# Fitting a helical minibinder to the UPF0235 protein FJW79_00780

The target, UPF0235 protein FJW79_00780 from Actinomycetota (possibly one domain of it): MAGMALPPEVVAPHPDGVVVTVWVVPGASRDEVVGRHGGALRVRVTAPADGGRANRAAAALVARALGGEGGTVISGRASRRKRVVVAGVSAAAAAMRLQSVIGDG

The starting binder, 93 residues long: SIKSAREAARIVREVLPKEIREKIESGSKESLEELADSLFNFAQEVLKFSKEISRAFWRFASTLAEGAENGASAERLLRKMRIFLAELKRLEQ

Predicted starting complex, target first:
Amino acid sequence: MAGMALPPEVVAPHPDGVVVTVWVVPGASRDEVVGRHGGALRVRVTAPADGGRANRAAAALVARALGGEGGTVISGRASRRKRVVVAGVSAAAAAMRLQSVIGDG
Amino acid sequence: SIKSAREAARIVREVLPKEIREKIESGSKESLEELADSLFNFAQEVLKFSKEISRAFWRFASTLAEGAENGASAERLLRKMRIFLAELKRLEQ
């Protein structure tokens, strides 16, 4: 198998769309995709850090940023580092969209 | 290297169950996270061959990652492992 492309552990294929590794900062002044944080996409959400609200906000923000149909946190619900499945977008499209949104390679 | 979803399923079902069981029984958050990450990698590798098998890997890996976070018992995780392995055997067809 050709090796995985070097950059992204951030975005990977998933049977239901893509999976994105995110680092979530709750209680921020606005919802925004900030950039990379190690092997994750750093996002800020206004929702507080009460498990469910920040998770739903982060998933929705990531789905919108990637042009997907919806997002679901599938791991890391009680930690800042989470995996989010975004439906309705291919890994290639998501990666290009992400570069456009944050402008780094 | 893995050449098909069937090969990946067979490797996990036939070669790795002892190793998977040992990591679950260790009870260590770090061991469970390593196992989950390995299974996420397998799920990505097999996706091009079978969505159904890839989804089975994703579900079990997610269960392990959540279990690590929430302190799930080894007994509960081993039960999920047995279900996962049975599902792989059914899908290996």

The site spans two stretches of the target. One includes strand residues Ala12, Pro13 and Val19 and the loop His14, Pro15, Asp16. The other includes strand residues Ile74, Ser75 and Arg83 and the loop Gly76, Arg77, Ala78, Ser79. The binder faces them with its second and third helices.

All structures and shifts in binding here are computed, not measured. Each step changes binder residues and compares the result with the baseline, the best design so far. Changes are carried forward only where stated.

## Around the target's Pro15

Step 1. Would a variant with tryptophan in place of Arg55 and valine in place of Ser62, both on helix 3, be a stronger or a weaker candidate for binding?

Prediction: Much weaker, it seems. Arg55 lies against the target's Pro15 and forms a salt bridge with Asp16, while Ser62 only grazes Ile74. The variant has no reliably modelled position on the target. Losing the charge pair may explain this, though valine could contribute.

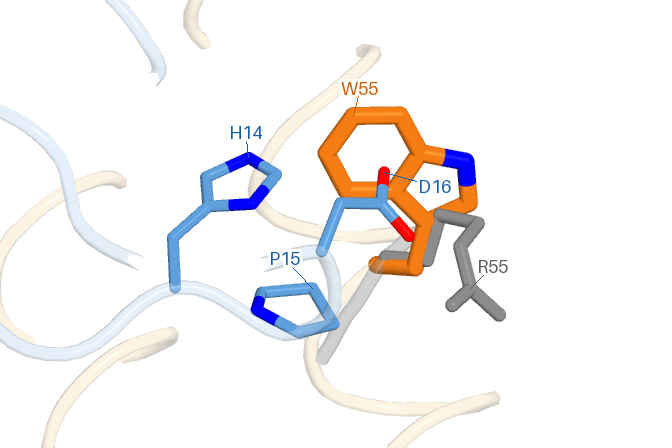
Tryptophan in place of Arg55, overlaid on the baseline's pose near the target's His14, Pro15 and Asp16, with the old side chain gray, the new one orange and target residues blue. These views use one predicted model apiece and draw its polar contacts as dashes; only those that persist from model to model count as bonds in the text.

Step 2. With leucine in place of Glu45 and serine in place of Leu47, both on helix 2, is the binder going to bind worse?

Prediction: Yes, far worse. Glu45 has no lasting target contact, but Leu47 covers the target's Pro13, His14 and Pro15. No dependable complex emerges, perhaps because serine is too small to cover that patch.

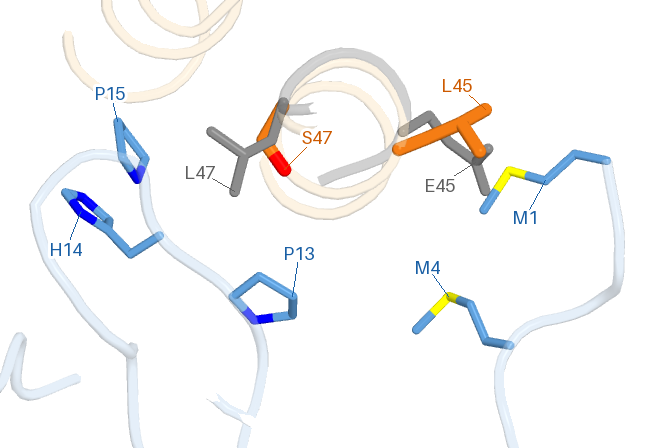
Serine in place of Leu47 and leucine in place of Glu45, overlaid on the baseline's pose near the target's Pro13, His14 and Pro15.

Step 3. Should I expect tyrosine in place of Leu47 and methionine in place of Arg55 to leave binding intact, or change it?

Prediction: Change it, much for the worse. Both original residues touch the target's Pro15, and the variant's placement is uncertain. Tyrosine may crowd the loop, and methionine cannot pair with the target's Asp16. Either could be responsible.

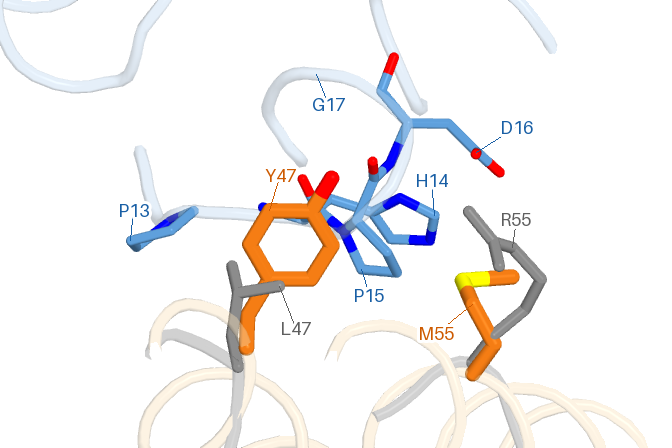
Tyrosine in place of Leu47 and methionine in place of Arg55, overlaid on the baseline's pose near the target's Pro13 to Gly17.

Step 4. True or false: histidine in place of Leu47 makes a weaker binder.

Prediction: True, much weaker. This change alone leaves no trustworthy bound arrangement. In this baseline, a polar ring seems a poor substitute for leucine against the target's Pro13, His14 and Pro15.

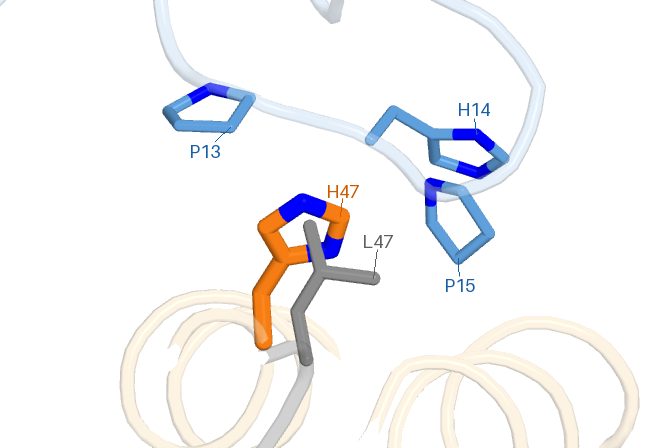
Histidine in place of Leu47, with the target's Pro13, His14 and Pro15.

## From the target's Ala12 across to Arg77

Step 5. Are tyrosine in place of Gln44 (helix 2) and isoleucine in place of Glu66 (helix 3) likely to harm binding?

Prediction: Yes, likely harmful. Gln44 rests on the target's Ala12, and Glu66 lies along Arg77 and pairs with its charge. The variant cannot be placed with confidence. Added bulk at 44 and lost charge at 66 are both plausible causes.

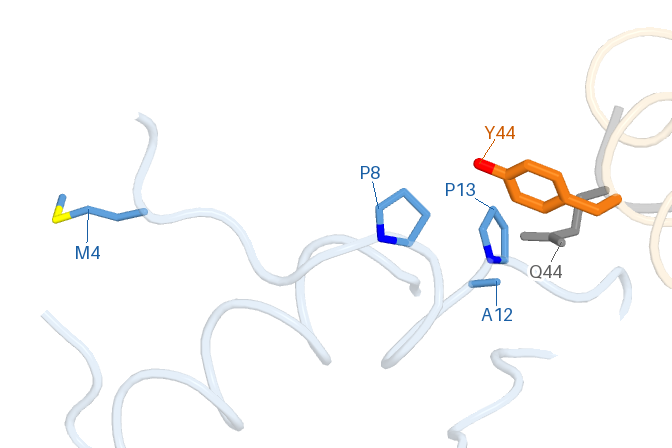
Tyrosine in place of Gln44, with the target's Pro8, Ala12 and Pro13.

Step 6. Would phenylalanine in place of Trp58, on helix 3, make a stronger or a weaker candidate?

Prediction: Much stronger, it seems. Tryptophan touches the target's His14, Pro15, Val19 and Ile74, and phenylalanine keeps all but Ile74. Meanwhile the binder's Phe40 reaches the target's Ile74 and Ser75, and its Ser62 gains a hydrogen bond to the Ile74 backbone. The smaller ring probably lets both helices seat more snugly. This variant becomes the baseline.

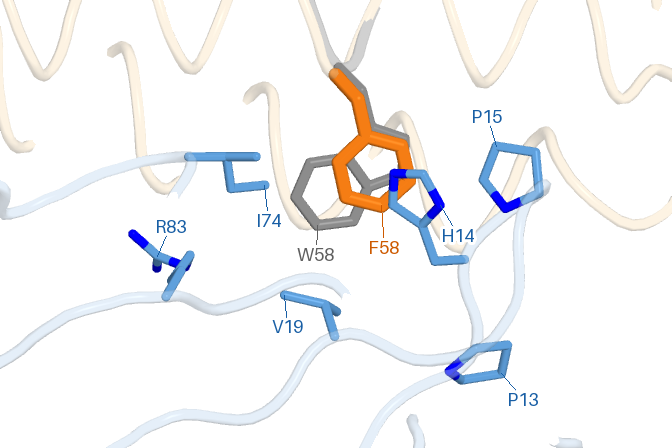
Phenylalanine in place of Trp58, with the target's His14, Pro15, Val19 and Ile74.

Step 7. With tyrosine in place of Phe40 and methionine in place of Phe49, both on helix 2, is binding going to be worse?

Prediction: Yes, worse. Phe40 sits against the target's Ile74, Ser75 and Arg83. Tyrosine loses Ser75, and the binder's Ser62 stops packing against Ile74. The added hydroxyl may fit poorly. Position 49 has no steady target contact either way, but could affect the binder's fold.

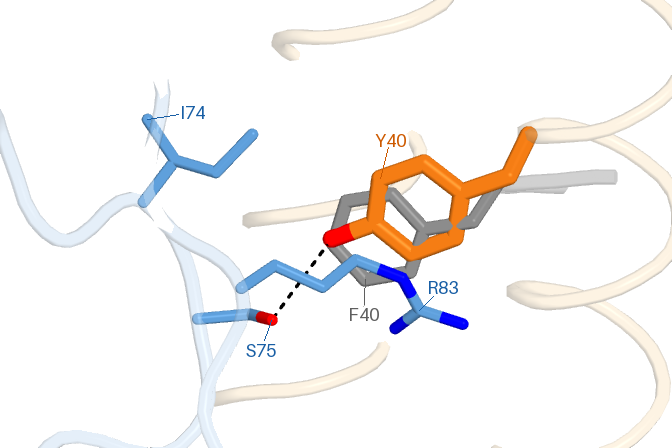
Tyrosine in place of Phe40, with the target's Ile74, Ser75 and Arg83.

Step 8. Should I expect glutamate in place of Ser26 (helix 1) and isoleucine in place of Gln44 to leave binding intact, or change it?

Prediction: Change it, for the better. In this baseline Gln44 merely brushes the target's Ala12, Pro13 and Val19, whereas isoleucine nestles against these nonpolar residues. The binder's Glu69 also gains packing against the target's Arg77. Position 26 stays out of the interface, so isoleucine is the likelier cause, though it is not tested alone. Both changes join the baseline.

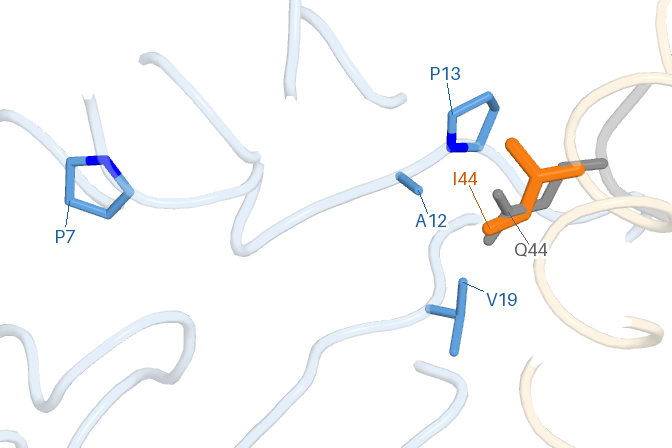
Isoleucine in place of Gln44, with the target's Ala12, Pro13 and Val19.

Step 9. True or false: methionine in place of Phe40 and isoleucine in place of Leu47 make a weaker binder.

Prediction: True, it becomes weaker. Both keep their predecessors' partners. The binder's Asn41 gains a hydrogen bond to the target's Arg83, while Ser62 loses its packing on Ile74. These contacts do not clearly explain the result; side-chain shape may matter.

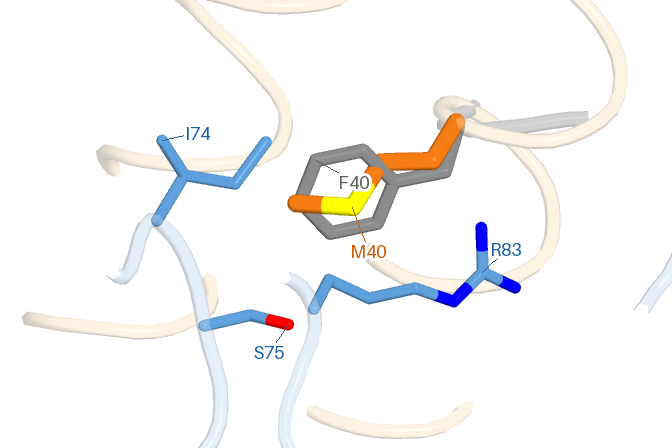
Methionine in place of Phe40, with the target's Ile74, Ser75 and Arg83.

## The target's loops and flanking strands

Step 10. Are threonine in place of Glu33 (helix 2) and aspartate in place of Glu69 (helix 3) likely to harm binding?

Prediction: No, likely neutral. Neither residue at 33 holds a target contact. Glu69 lies along the target's Gly76, Arg77 and Ala78 and hydrogen-bonds to the backbone of the latter two. Aspartate keeps the Arg77 bond and touches Ala78, which apparently suffices. The binder's Ser62 again loses its packing on Ile74, so that loss need not be costly.

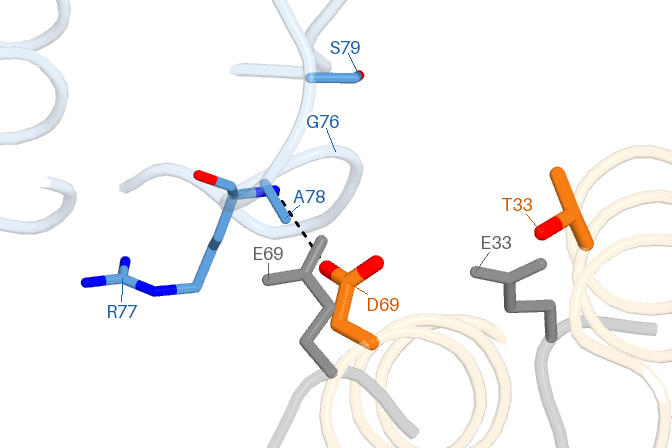
Aspartate in place of Glu69 and threonine in place of Glu33, with the target's Gly76 to Ser79.

Step 11. Would lysine in place of Glu69 make a stronger or a weaker candidate?

Prediction: Much weaker, it seems. Lysine still touches the target's Arg77 but brings a like charge close to it. The hydrogen bonds to the loop backbone disappear, as does the binder's Ser62 packing on Ile74. This loop appears to need a negatively charged hydrogen-bond acceptor.

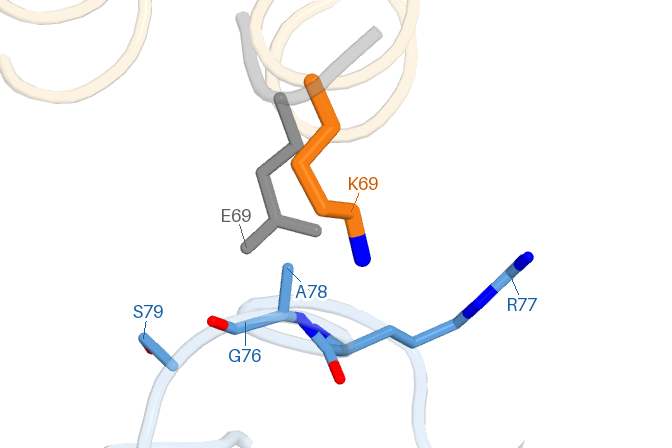
Lysine in place of Glu69, with the target's Gly76 to Ser79.

Step 12. With methionine in place of Ile44 and leucine in place of Arg55, is binding going to be worse?

Prediction: Yes, far worse. No convincing complex is found. Leucine cannot form the salt bridge to the target's Asp16, and flexible methionine may fit Ala12, Pro13 and Val19 less well than isoleucine. Their effects cannot be separated.

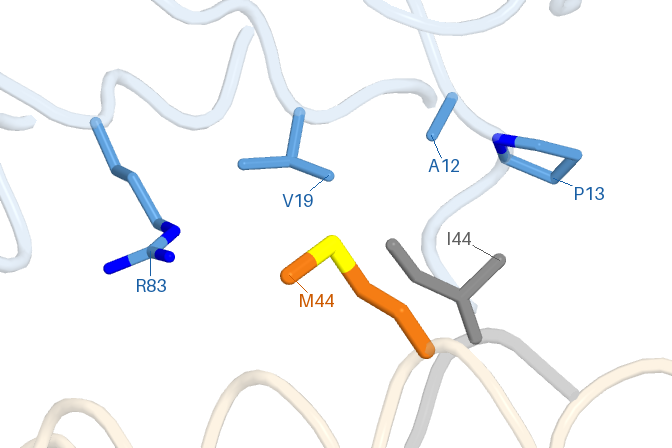
Methionine in place of Ile44, with the target's Ala12, Pro13 and Val19.

Step 13. Should I expect glutamate in place of Phe40 and tyrosine in place of Lys51 (helix 3) to leave binding intact, or change it?

Prediction: Change it, much for the worse. Glu40 hydrogen-bonds to the target's Ser75 and pairs with Arg83, which the binder's Asn41 also reaches. Tyr51 keeps lysine's contact with the target's Pro15 and adds a backbone hydrogen bond. But the binder shifts: Glu40 misses the target's Ile74, Ile44 leaves Pro13, Phe58 leaves Val19, and Ser62 loses its bond to Ile74. New polar links apparently cannot repay the lost packing.

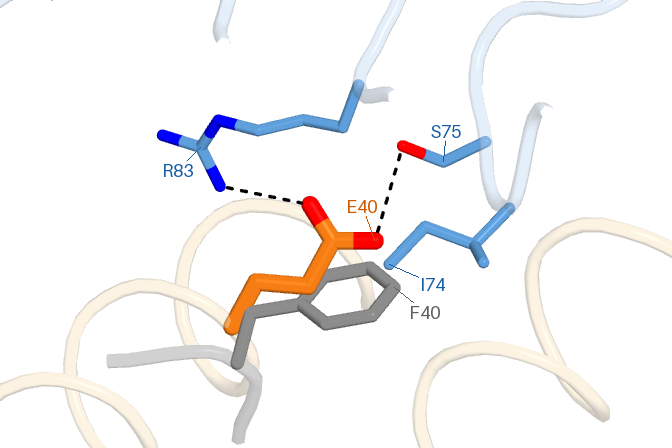
Glutamate in place of Phe40, with the target's Ile74, Ser75 and Arg83.

Step 14. True or false: phenylalanine in place of Arg55 and tyrosine in place of Glu69 make a weaker binder.

Prediction: True, much weaker. The binder's position becomes uncertain. These rings remove the charges facing the target's Asp16 and its Arg77 loop, probably loosening both ends of the interface.

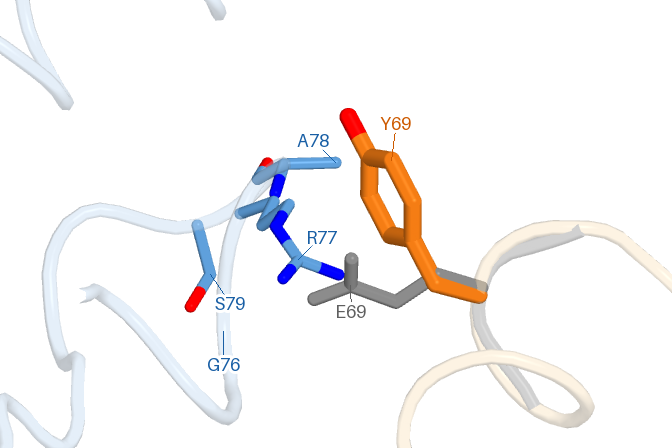
Tyrosine in place of Glu69, overlaid on the baseline's pose near the target's Gly76 to Ser79.

Step 15. Are histidine in place of Leu47 and proline in place of Ser73, in a binder loop, likely to harm binding?

Prediction: No, likely neutral. Histidine keeps leucine's contacts with the target's Pro13, His14 and Pro15, and position 73 makes no regular contact before or after. Contrast step 4: an interface now containing Phe58 and Ile44 may tolerate what the starting one cannot, although proline could also help.

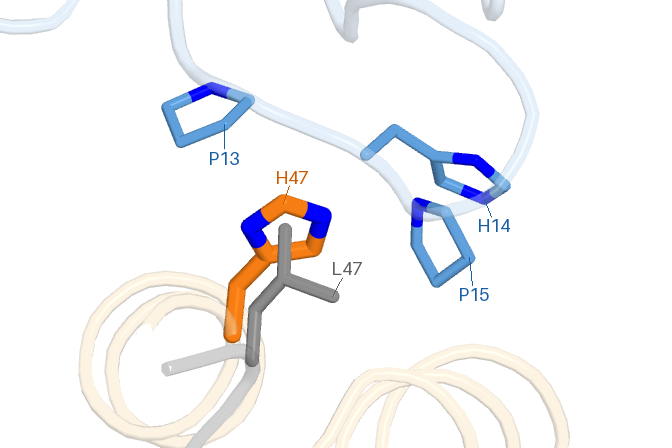
Histidine in place of Leu47, with the target's Pro13, His14 and Pro15.

## The target's Arg83 and Arg77

Step 16. Would tryptophan in place of Asp37 (helix 2) and tyrosine in place of Phe40 make a stronger or a weaker candidate?

Prediction: Much weaker, it seems. Asp37's salt bridge with the target's Arg83 gives way to simple packing, and Tyr40 again misses Ser75. The binder's Lys51 leaves the target's Pro15, and Ser62 lets go of Ile74. Both changes may contribute.

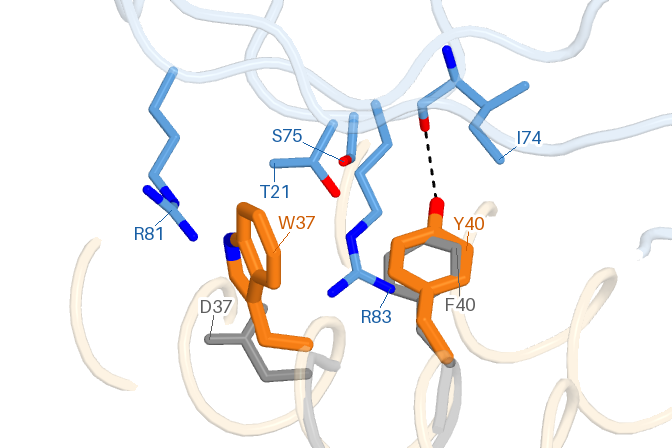
Tryptophan in place of Asp37 and tyrosine in place of Phe40, with the target's Ile74, Ser75, Arg81 and Arg83.

Step 17. With glutamate in place of Arg59 and aspartate in place of Glu66, both on helix 3, is binding going to be worse?

Prediction: No, better. Aspartate preserves the salt bridge to the target's Arg77, position 59 has no steady target partner, and the binder's Lys51 loses contact with Pro15. The contacts do not explain the gain. A more negative helix may suit the target's arginines, or the shorter acid may fit better. Both changes enter the baseline.

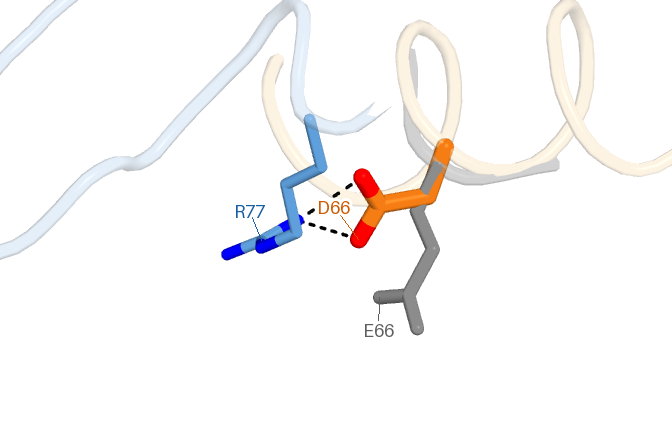
Aspartate in place of Glu66, with the target's Arg77.

Step 18. Should I expect tyrosine in place of Asp37 to leave binding intact, or change it?

Prediction: Change it, much for the worse. Tyrosine hardly reaches the target's Arg83, and the salt bridge is gone. The binder shifts, and its Ser62 loses both hydrogen bond and packing with the target's Ile74. As the only change, this suggests that the small acid helps hold the binder in position.

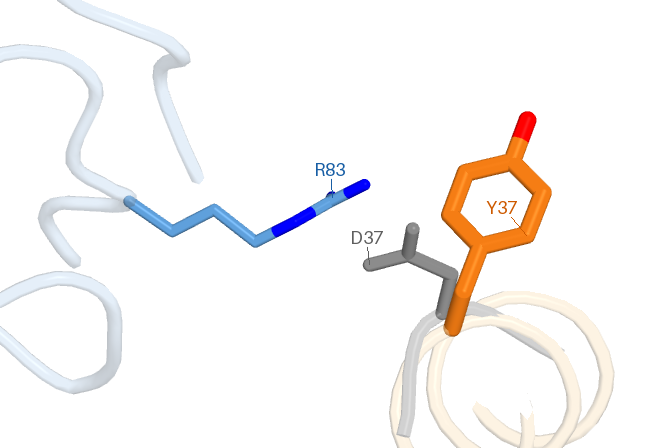
Tyrosine in place of Asp37, with the target's Arg83.

Step 19. True or false: aspartate in place of Glu69 makes a weaker binder.

Prediction: False; its binding barely shifts. Aspartate loses contact with the target's Gly76 but still touches Ala78 and hydrogen-bonds to the backbone of Arg77 and Ala78. The acidic group seems to matter more than its reach. Glu69 stays.

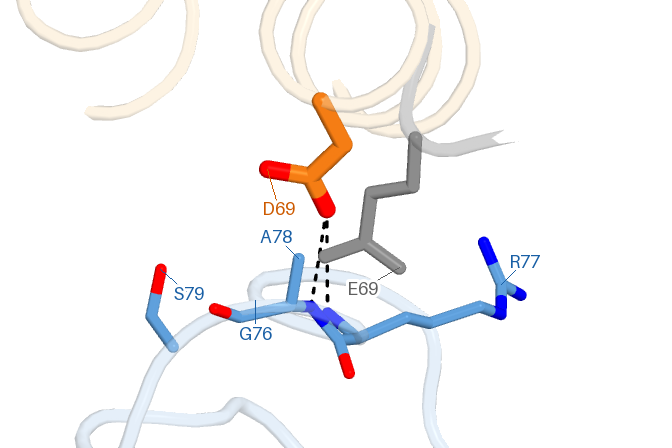
Aspartate in place of Glu69, with the target's Gly76 to Ser79.

## What this target wants from a binder

The best design comes from step 17 and carries Glu26, Ile44, Phe58, Glu59 and Asp66. It is predicted to bind far better than the starting binder, with a confidently modelled interface.

Its sequence: SIKSAREAARIVREVLPKEIREKIEEGSKESLEELADSLFNFAIEVLKFSKEISRAFFEFASTLADGAENGASAERLLRKMRIFLAELKRLEQ

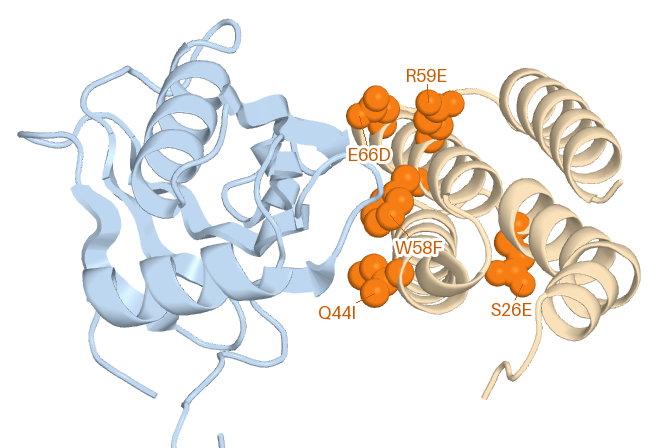
The whole final complex, with the target pale blue, the binder pale orange and side chains that differ from the start as orange spheres.

The predictions favor a closely fitted nonpolar center. The clearest gain is phenylalanine rather than tryptophan at binder position 58, against the target's His14, Pro15 and Val19. The binder's Phe40 covers the target's Ile74, Ser75 and Arg83, Ile44 covers Ala12 and Pro13, and Leu47 covers Pro13 to Pro15. Leucine is the safer choice at 47, since histidine is tolerated in only one of its two settings. Small binder residues complete the fit, with Ser62 bonded to the target's Ile74 backbone and Ala65 against Ser75.

Around that center, the predictions favor complementary charges: the binder's Asp37 for the target's Arg83, Arg55 for Asp16, Asp66 for Arg77, and either acid at 69 for the Arg77 and Ala78 backbone.

They argue against lysine at 69, aromatic rings at 37, and trading central packing for polar contacts. Every variant that replaces Phe40 or Arg55 is also predicted to bind worse, although each carries a second change, so keeping these two is the prudent choice on less direct evidence.